# Reading a nanobody interface on cyanophage Pam3 gp18

The target is the cyanophage baseplate Pam3 plug gp18 domain-containing protein, or possibly one domain of it: MIYITVPDENDSLSQITINETDYNIRFTYNECYDYWSFGLYNSDEEPVVAMTRIVPNFPLFHFYSGGSLPDGVFGCISDTEKVGREAFNEGTAEFVFIPSDEMDE

The starting binder is a 118-residue nanobody: QVQLVESGGGLVQAGGSLRLSCAASGSISSDATLGWYRQAPGKQRDFLAVIYGDGRRLYADSVKGRFTISRDNAKNTAYLQMNSLKVEDTAVYYCAALVDYQRGLIYWGQGTQVTVSS

Here is the predicted structure of the unmutated complex.
């Protein structure tokens, strides 16, 4: 399981490395409706995962990757049902990636 | 519209076993993710197990080796086999289905009570 830093910004783009492959991950926070979203971009800055609302209930709520994307799932672990603006800063929520080889068949 | 109905709950002695079922009414894709959660009185809902559309599974550490999730796509049914039950497993057990990843659309069952007595 890989823990992913969510920057303390309403719109951020950060580099992450998964299985020796570099990606850019974007996090956005919507102040009007109080939710976070994420998206993933390849090294050419082309979107490979569309911006998707981050909902707790991991590992049920997740996003699979395939093809040139990391093989596994992204998700948000949360102590609460609402992932507010400060949730990642306070540690009540964590954004994670689980490689597929860490799952039971 | 999808409805989930849990069954198989009840009273069991510690060390015993139960098998829970979650039948989905309506059309559910074989790619849908199915999961089991539980909630004890006064506590938050706890994750137990999930089975993905490709058949891969994840378990909470508290139930690894004791609980097994499975699915029968022909019957639109998920199962939770619970072995070596402990008093702390007493809770309402909920089935859940993730059917729309982009919108985070999750259906929840009504729950089934499991009570483990010593």
């Amino acid at each position: 399981m890989i823990y992913i830093t969510v920057p303390d910004e309403n719109d951020s783009l950060s580099q992450i490395t998964i299985n020796e492959t570099d990606y850019n991950i974007r996090f956005t926070y919507n102040e009007c409706y109080d939710y976070w979203s994420f998206g993933l971009y390849n090294s050419d800055e082309e979107p490979v995962v569309a911006m998707t609302r981050i909902v707790p209930n991991f590992p049920l709520f997740h996003f699979y990757s395939g093809g040139s994307l990391p093989d596994g799932v992204f998700g948000c672990i949360s102590d609460t049902e609402k992932v507010g603006r400060e949730a990642f800063n306070e540690g009540t929520a964590e954004f994670v990636f689980i490689p597929s080889d860490e799952m039971d068949e | 519209q999808v409805q989930l109905v849990e069954s198989g709950g009840g009273l069991v002695q510690a060390g015993g076993s139960l098998r829970l079922s979650c039948a989905a009414s309506g059309s559910i894709s074989s790619d849908a993710t199915l999961g089991w959660y539980r909630q004890a009185p006064g506590k938050q809902r706890d994750f137990l197990a999930v089975i993905y559309g490709d058949g891969r599974r994840l378990y909470a550490d508290s139930v690894k080796g004791r609980f097994t999730i499975s699915r029968d796509n022909a019957k639109n049914t998920a199962y939770l086999q619970m072995n070596s039950l402990k008093v702390e497993d007493t809770a309402v057990y909920y089935c859940a289905a993730l059917v729309d990843y982009q919108r985070g659309l999750i259906y929840w069952g009504q729950g089934t009570q499991v009570t483990v007595s010593s």

The site is mostly loops, including the target's Asn57 to Tyr64 stretch and its acidic tail. The nanobody meets it with framework residues and all three binding loops, CDR1 to CDR3. Numbering is sequential along each chain rather than by an antibody scheme, and residues belong to the binder unless marked as the target's.

Every structure and verdict here comes from computation, not measurement. Each mutant is compared with its parent, the best design so far.

## The CDR2 and CDR3 contact face

Q: How does tyrosine 52 to phenylalanine, with tyrosine 101 to methionine and arginine 103 to glutamate, rank against the starting design?

A: Above it in predicted binding, so this becomes the parent. The binder shifts, bringing Thr33, Tyr37 and Val50 onto target Phe58. Phe52 lacks the old hydrogen bond to target Pro59 but packs against target Pro59, Phe61 and Val73. In CDR3, Met101 trades target His62 for Leu60 and Phe61, while Glu103 forms a salt bridge with target Arg53, which the like-charged arginine could not. Any of these may contribute.

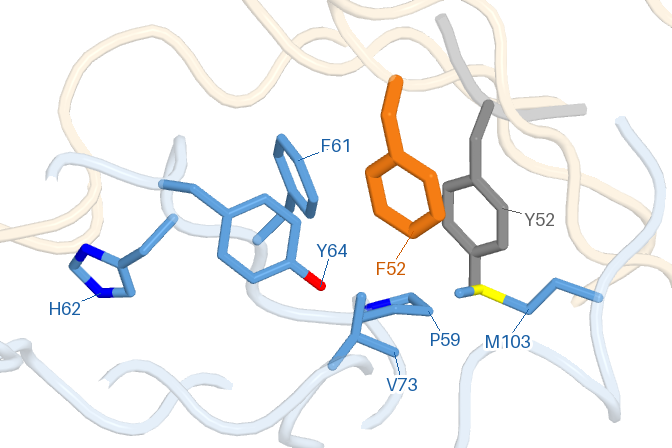
Tyrosine 52 to phenylalanine near target Pro59, Phe61 and Val73, with the old side chain gray, the new one orange and target residues blue. The close-ups each come from a single predicted structure, whose polar contacts are dashed; a bond that most other predictions lack is treated as absent in the text.

Q: Valine 50 to leucine and methionine 101 to tyrosine: keep, cut or indifferent?

A: Cut; predicted binding is far worse. Val50 sits against target Phe58 and Pro59, and Met101 against target Leu60 and Phe61. Larger replacements might crowd these spots, but the mutant has no reliable modelled placement to inspect.

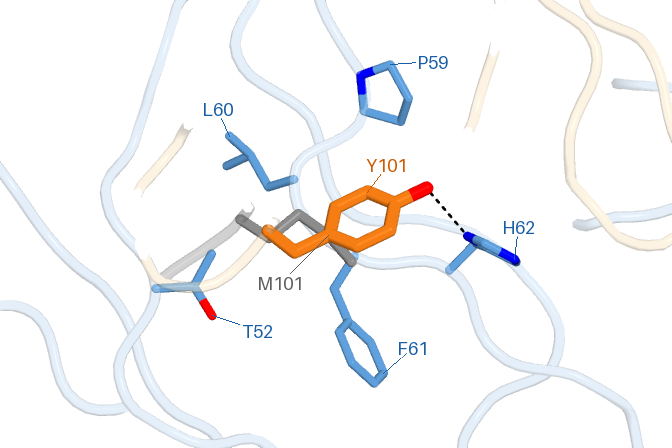
Methionine 101 to tyrosine near target Leu60, Phe61 and His62.

Q: Is binding enhanced by glycine 53 to serine with leucine 98 to methionine?

A: Yes, greatly in the prediction, and both mutations carry forward. Position 53 still only grazes the target, Met98 meets target Phe58 as leucine did, and Met101 loses a backbone hydrogen bond. The contacts do not explain the gain.

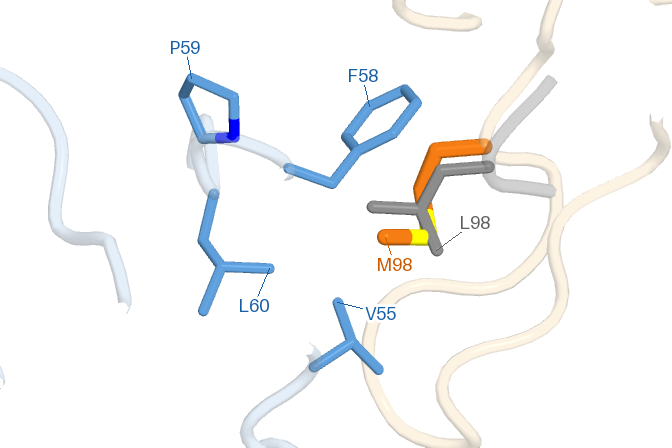
Leucine 98 to methionine near target Val55 and Phe58.

Q: Where does valine 50 to threonine with serine 53 to leucine rank?

A: Far below the parent in predicted binding. Thr50 keeps target Pro59 but loses target Phe58, perhaps because a hydroxyl suits that nonpolar surface poorly. Leu53 finds no lasting contact, and Leu58 slips off target Pro59.

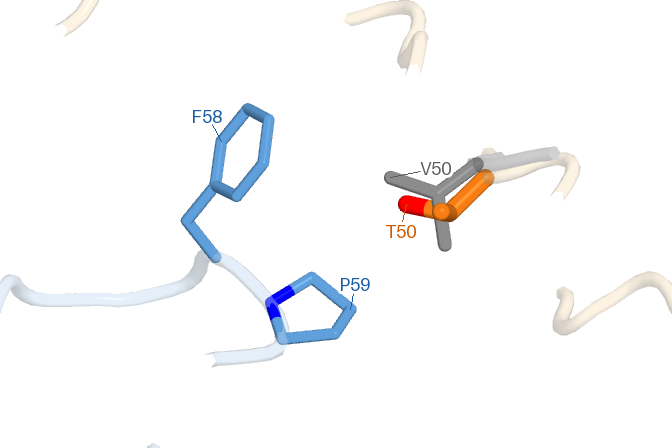
Valine 50 to threonine near target Phe58 and Pro59.

## CDR2 and the target's acidic residues

Q: What is the call on arginine 56 to lysine with methionine 101 to tyrosine?

A: Cut; modelled binding worsens. Arg56 forms a salt bridge with target Asp71 and a hydrogen bond with target Ser100. Lysine keeps the charge but gives up both, pairing with target Glu105 instead. Tyr101 retains only Phe61 of the target residues that the flexible methionine touches.

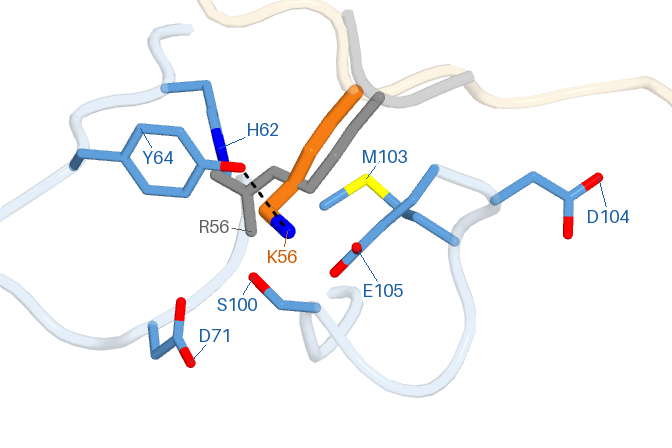
Arginine 56 to lysine near target Asp71, Ser100 and Glu105.

Q: Does arginine 57 to leucine with glycine 104 to alanine strengthen binding?

A: No, predicted binding is much diminished. Leu57 preserves the backbone hydrogen bond to target Asp104, and Ala104 adds packing on target Val55. However, Val50 leaves target Phe58 and Asp54 leaves target Phe61. Removing a positive charge beside the acidic tail may also cost something.

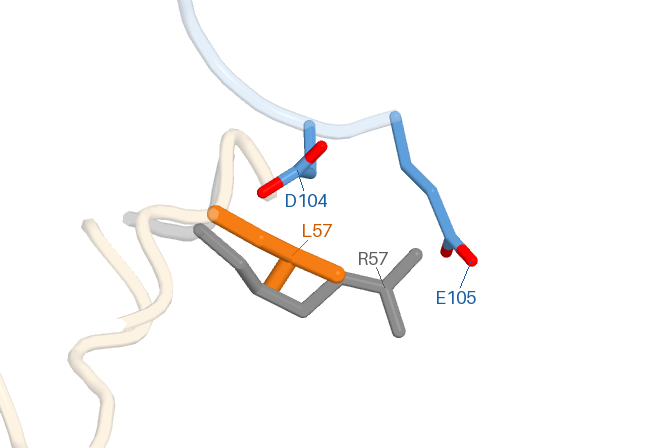
Arginine 57 to leucine near target Asp104 and Glu105.

Q: How does threonine 33 to aspartate, with aspartate 54 to asparagine and arginine 56 to lysine, compare with the parent?

A: Its predicted binding falls far below. In CDR1, Asp33 abandons target Phe58 to hydrogen-bond with target His62. Asn54 moves from target Phe61 to Tyr64, and Lys56 again misses target Asp71. The new polar contacts seem a poor exchange for the aromatic packing.

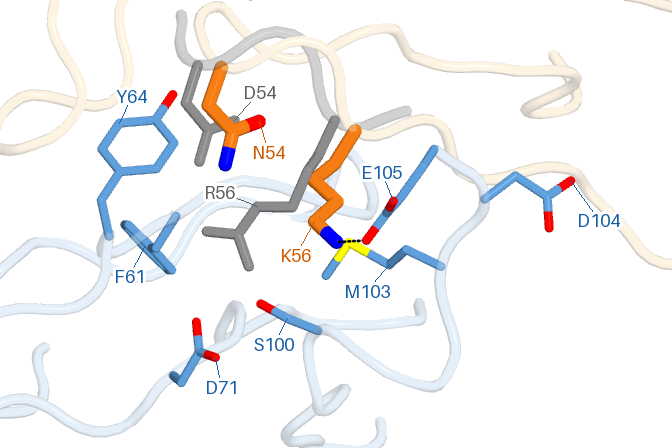
Arginine 56 to lysine and aspartate 54 to asparagine near target Phe61, Tyr64 and Asp71.

Q: Keep or cut arginine 56 to valine with methionine 101 to histidine?

A: Cut; expected binding is worse. Val56 still touches target Met103 but cannot make arginine's polar bonds. His101, like tyrosine, holds only target Phe61, suggesting that a rigid ring follows this surface less well than methionine.

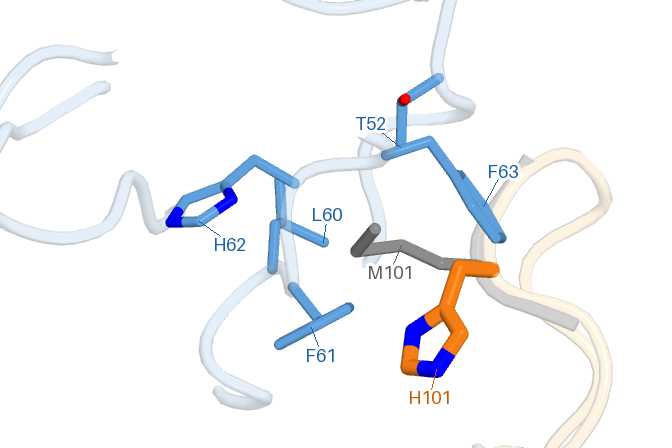
Methionine 101 to histidine near target Thr52, Leu60, Phe61 and His62.

Q: Is binding improved by phenylalanine 52 to tyrosine with arginine 56 to lysine?

A: No, it drops sharply in the model. With the hydroxyl restored, ring 52 trades target Pro59 and Phe61 for Leu60 and His62. Lys56 also loses the bridge to target Asp71, so the hydroxyl's own cost is uncertain.

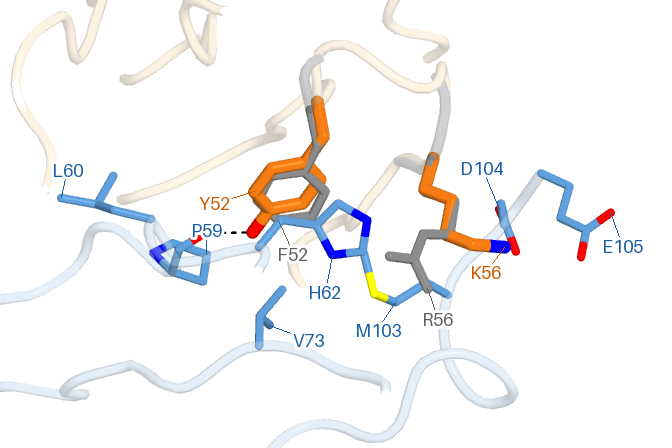
Phenylalanine 52 to tyrosine and arginine 56 to lysine near target Pro59, His62, Val73 and Glu105.

## Around target Pro59 and Ile98

Q: Where does serine 53 to glycine with leucine 58 to alanine place?

A: Far below the parent in predicted binding. Leu58 rests on target Pro59 and Ile98, whereas the short alanine merely brushes target Ile98 and Met103. Lost hydrophobic packing is a plausible cause, though Gly53 may also loosen CDR2.

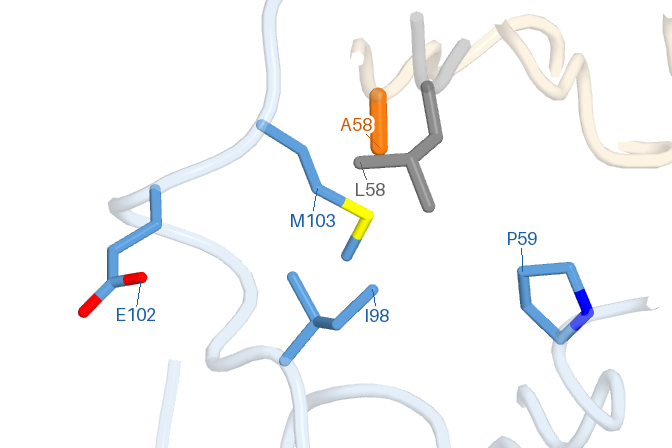
Leucine 58 to alanine near target Pro59, Ile98 and Met103.

Q: What is the verdict on serine 53 to glutamate, leucine 58 to phenylalanine and alanine 96 to valine?

A: Cut; computed binding is much worse. Glu53 gains a hydrogen bond to target His62, and Val96 presses against target Phe58. But the bulkier ring at binder position 58 loses target Pro59, Tyr37 leaves target Phe58, and Phe52 leaves target Phe61. The added bulk may displace existing contacts.

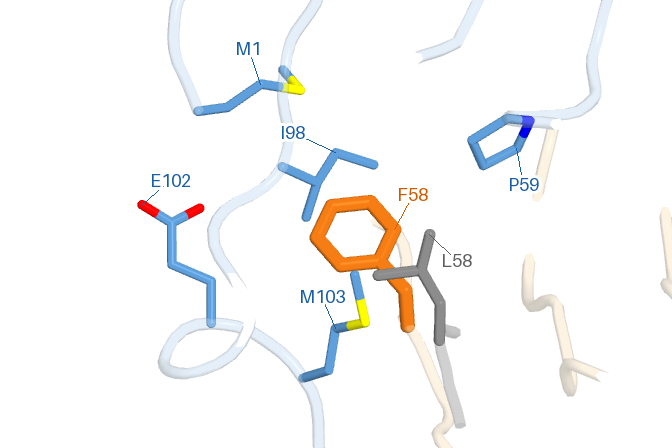
Leucine 58 to phenylalanine near target Pro59 and Ile98.

## Around target Arg53

Q: Does aspartate 31 to tryptophan with glutamate 103 to tyrosine enhance binding?

A: No, the prediction is far poorer. Asp31 lies against target Phe63, and Glu103 supplies the charge that pairs with target Arg53. The model cannot place this mutant with confidence, so its contacts offer no explanation.

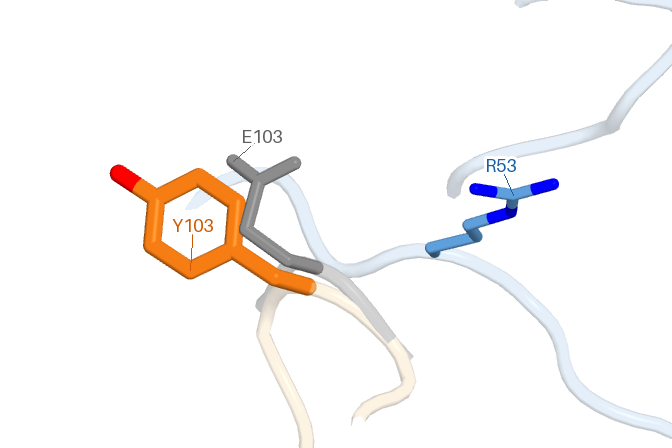
Glutamate 103 to tyrosine near target Arg53.

Q: How does glutamate 103 to tyrosine with glycine 104 to glutamine rank?

A: Far below the parent in modelled binding. Tyr103 finds no stable partner to replace the salt bridge. Gln104 reaches target Val55, but Thr33 and Val50 lose target Phe58. Alanine at 104 also accompanied a large drop, hinting that glycine suits this spot.

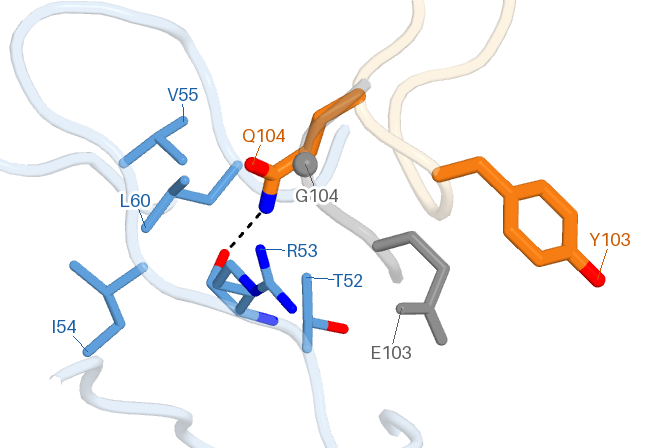
Glycine 104 to glutamine and glutamate 103 to tyrosine near target Arg53 and Val55.

## Across the three binding loops

Q: Threonine 33 to serine and arginine 56 to serine: keep, cut or indifferent?

A: Cut; predicted binding worsens greatly. Ser33 stays on target Phe58, but Ser56 is too short to reach target Asp71 or Ser100 and scarcely meets target Met103. Position 56 is the likelier culprit, though it is not tested alone.

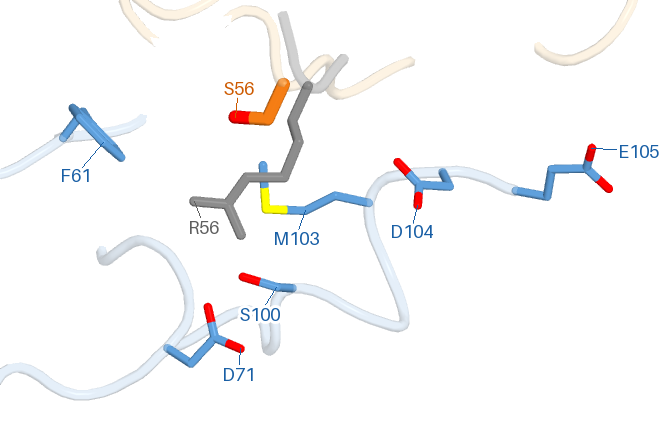
Arginine 56 to serine near target Asp71, Ser100 and Met103.

Q: Is binding enhanced by arginine 57 to lysine with glutamine 102 to tyrosine?

A: Yes, in the prediction, making this the new parent. Lys57 keeps the charge and the backbone bond to target Asp104. Tyr102 keeps its backbone bond to target Arg53 and adds packing on target Ala50 and Thr52. Met101 regains its own bond to that backbone while losing target Leu60. The ring's extra contact may explain the gain, but neither mutation is isolated.

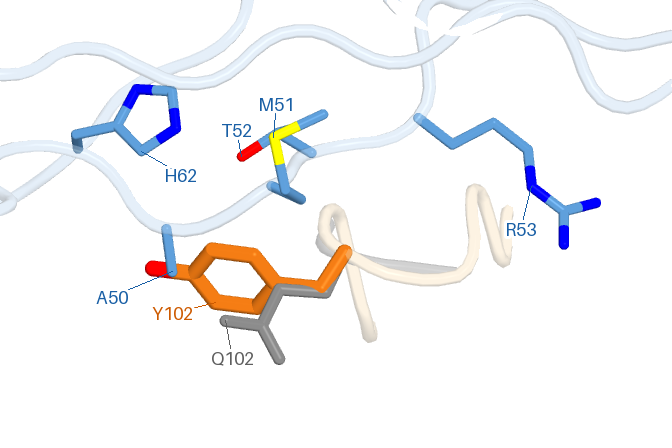
Glutamine 102 to tyrosine near target Ala50, Thr52 and Arg53.

Q: Where does arginine 56 to lysine with isoleucine 106 to lysine stand?

A: Far below the parent in expected binding. Lys56 again swaps target Asp71 for Glu105. Lys106 keeps isoleucine's contacts with target Val55 and Phe58 and hydrogen-bonds to the backbone of target Pro56, but brings a charge to a nonpolar patch. Phe52 and Asp54 both lose target Phe61.

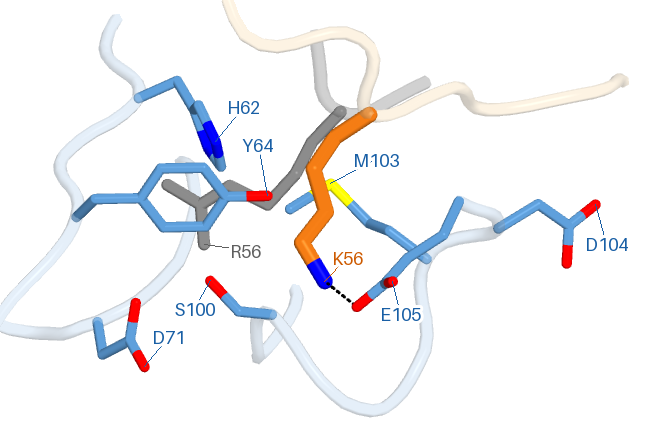
Arginine 56 to lysine near target Tyr64, Asp71 and Glu105.

Q: What is the call on alanine 97 to asparagine with isoleucine 106 to leucine?

A: Cut; modelled binding is far worse. Asn97, like alanine, only skims target Phe58. Leu106 keeps that ring but loses target Val55, so isoleucine's branching may matter. Phe52 and Asp54 again come off target Phe61.

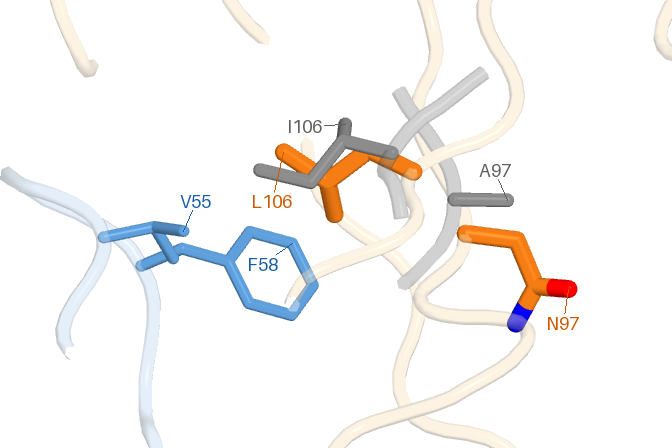
Isoleucine 106 to leucine and alanine 97 to asparagine near target Val55 and Phe58.

Q: Does threonine 33 to leucine with phenylalanine 52 to valine improve binding?

A: No, predicted binding is greatly diminished. Leu33 adds target Phe61, but Val52 loses the ring's reach to target Pro59, Val73 and Met103. The bridge from Arg56 to target Asp71 goes too. Valine probably underfills this space.

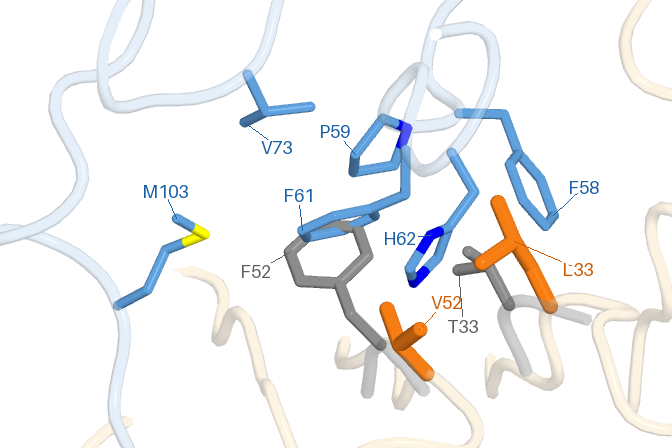
Phenylalanine 52 to valine and threonine 33 to leucine near target Phe58, Pro59, Phe61 and Val73.

## The whole interface

The best design is the mutant that introduces Lys57 and Tyr102: QVQLVESGGGLVQAGGSLRLSCAASGSISSDATLGWYRQAPGKQRDFLAVIFSDGRKLYADSVKGRFTISRDNAKNTAYLQMNSLKVEDTAVYYCAAMVDMYEGLIYWGQGTQVTVSS

It also carries Phe52, Ser53, Met98, Met101 and Glu103. Its interface is confidently modelled, and its predicted binding is far better than the starting design's.

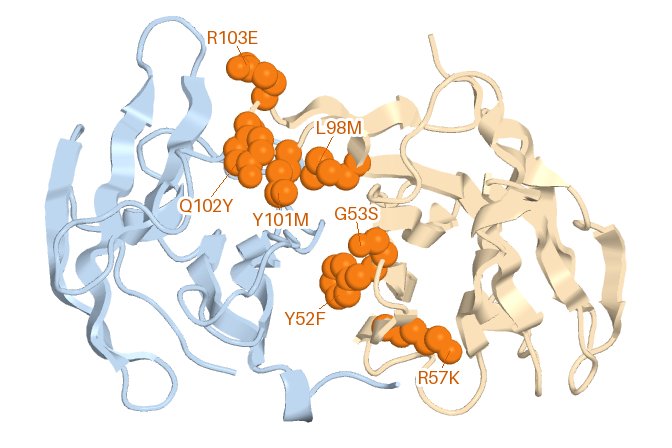
The final complex, with the target pale blue, the binder pale orange and side chains that differ from the start as orange spheres.

## What this target wants

Mutations always arrive in groups here, so preferences at single positions are inferences. The predictions favor close, largely nonpolar packing around target Phe58, Pro59 and Phe61. Thr33, Tyr37, Val50, Met98 and Ile106 surround the first of these, Phe52 spans the other two, and the mid-sized Leu58 links target Pro59 to Ile98.

Around that core, they favor arginine at 56 for target Asp71 and Ser100, and glutamate at 103 for target Arg53. Flexible Met101 and aromatic Tyr102 combine packing with backbone bonds to target Arg53, while a positively charged residue at 57 bonds through its backbone to target Asp104. Serine at 53 and glycine at 104 are also preferred, for less clear reasons.

The predictions discourage replacing Arg56, even with lysine, putting a ring at 101, resizing 50, 52 or 58, and adding charge beside target Phe58. New contacts at the edges repeatedly fail to improve predicted binding when packing on target Phe58 or Phe61 is lost.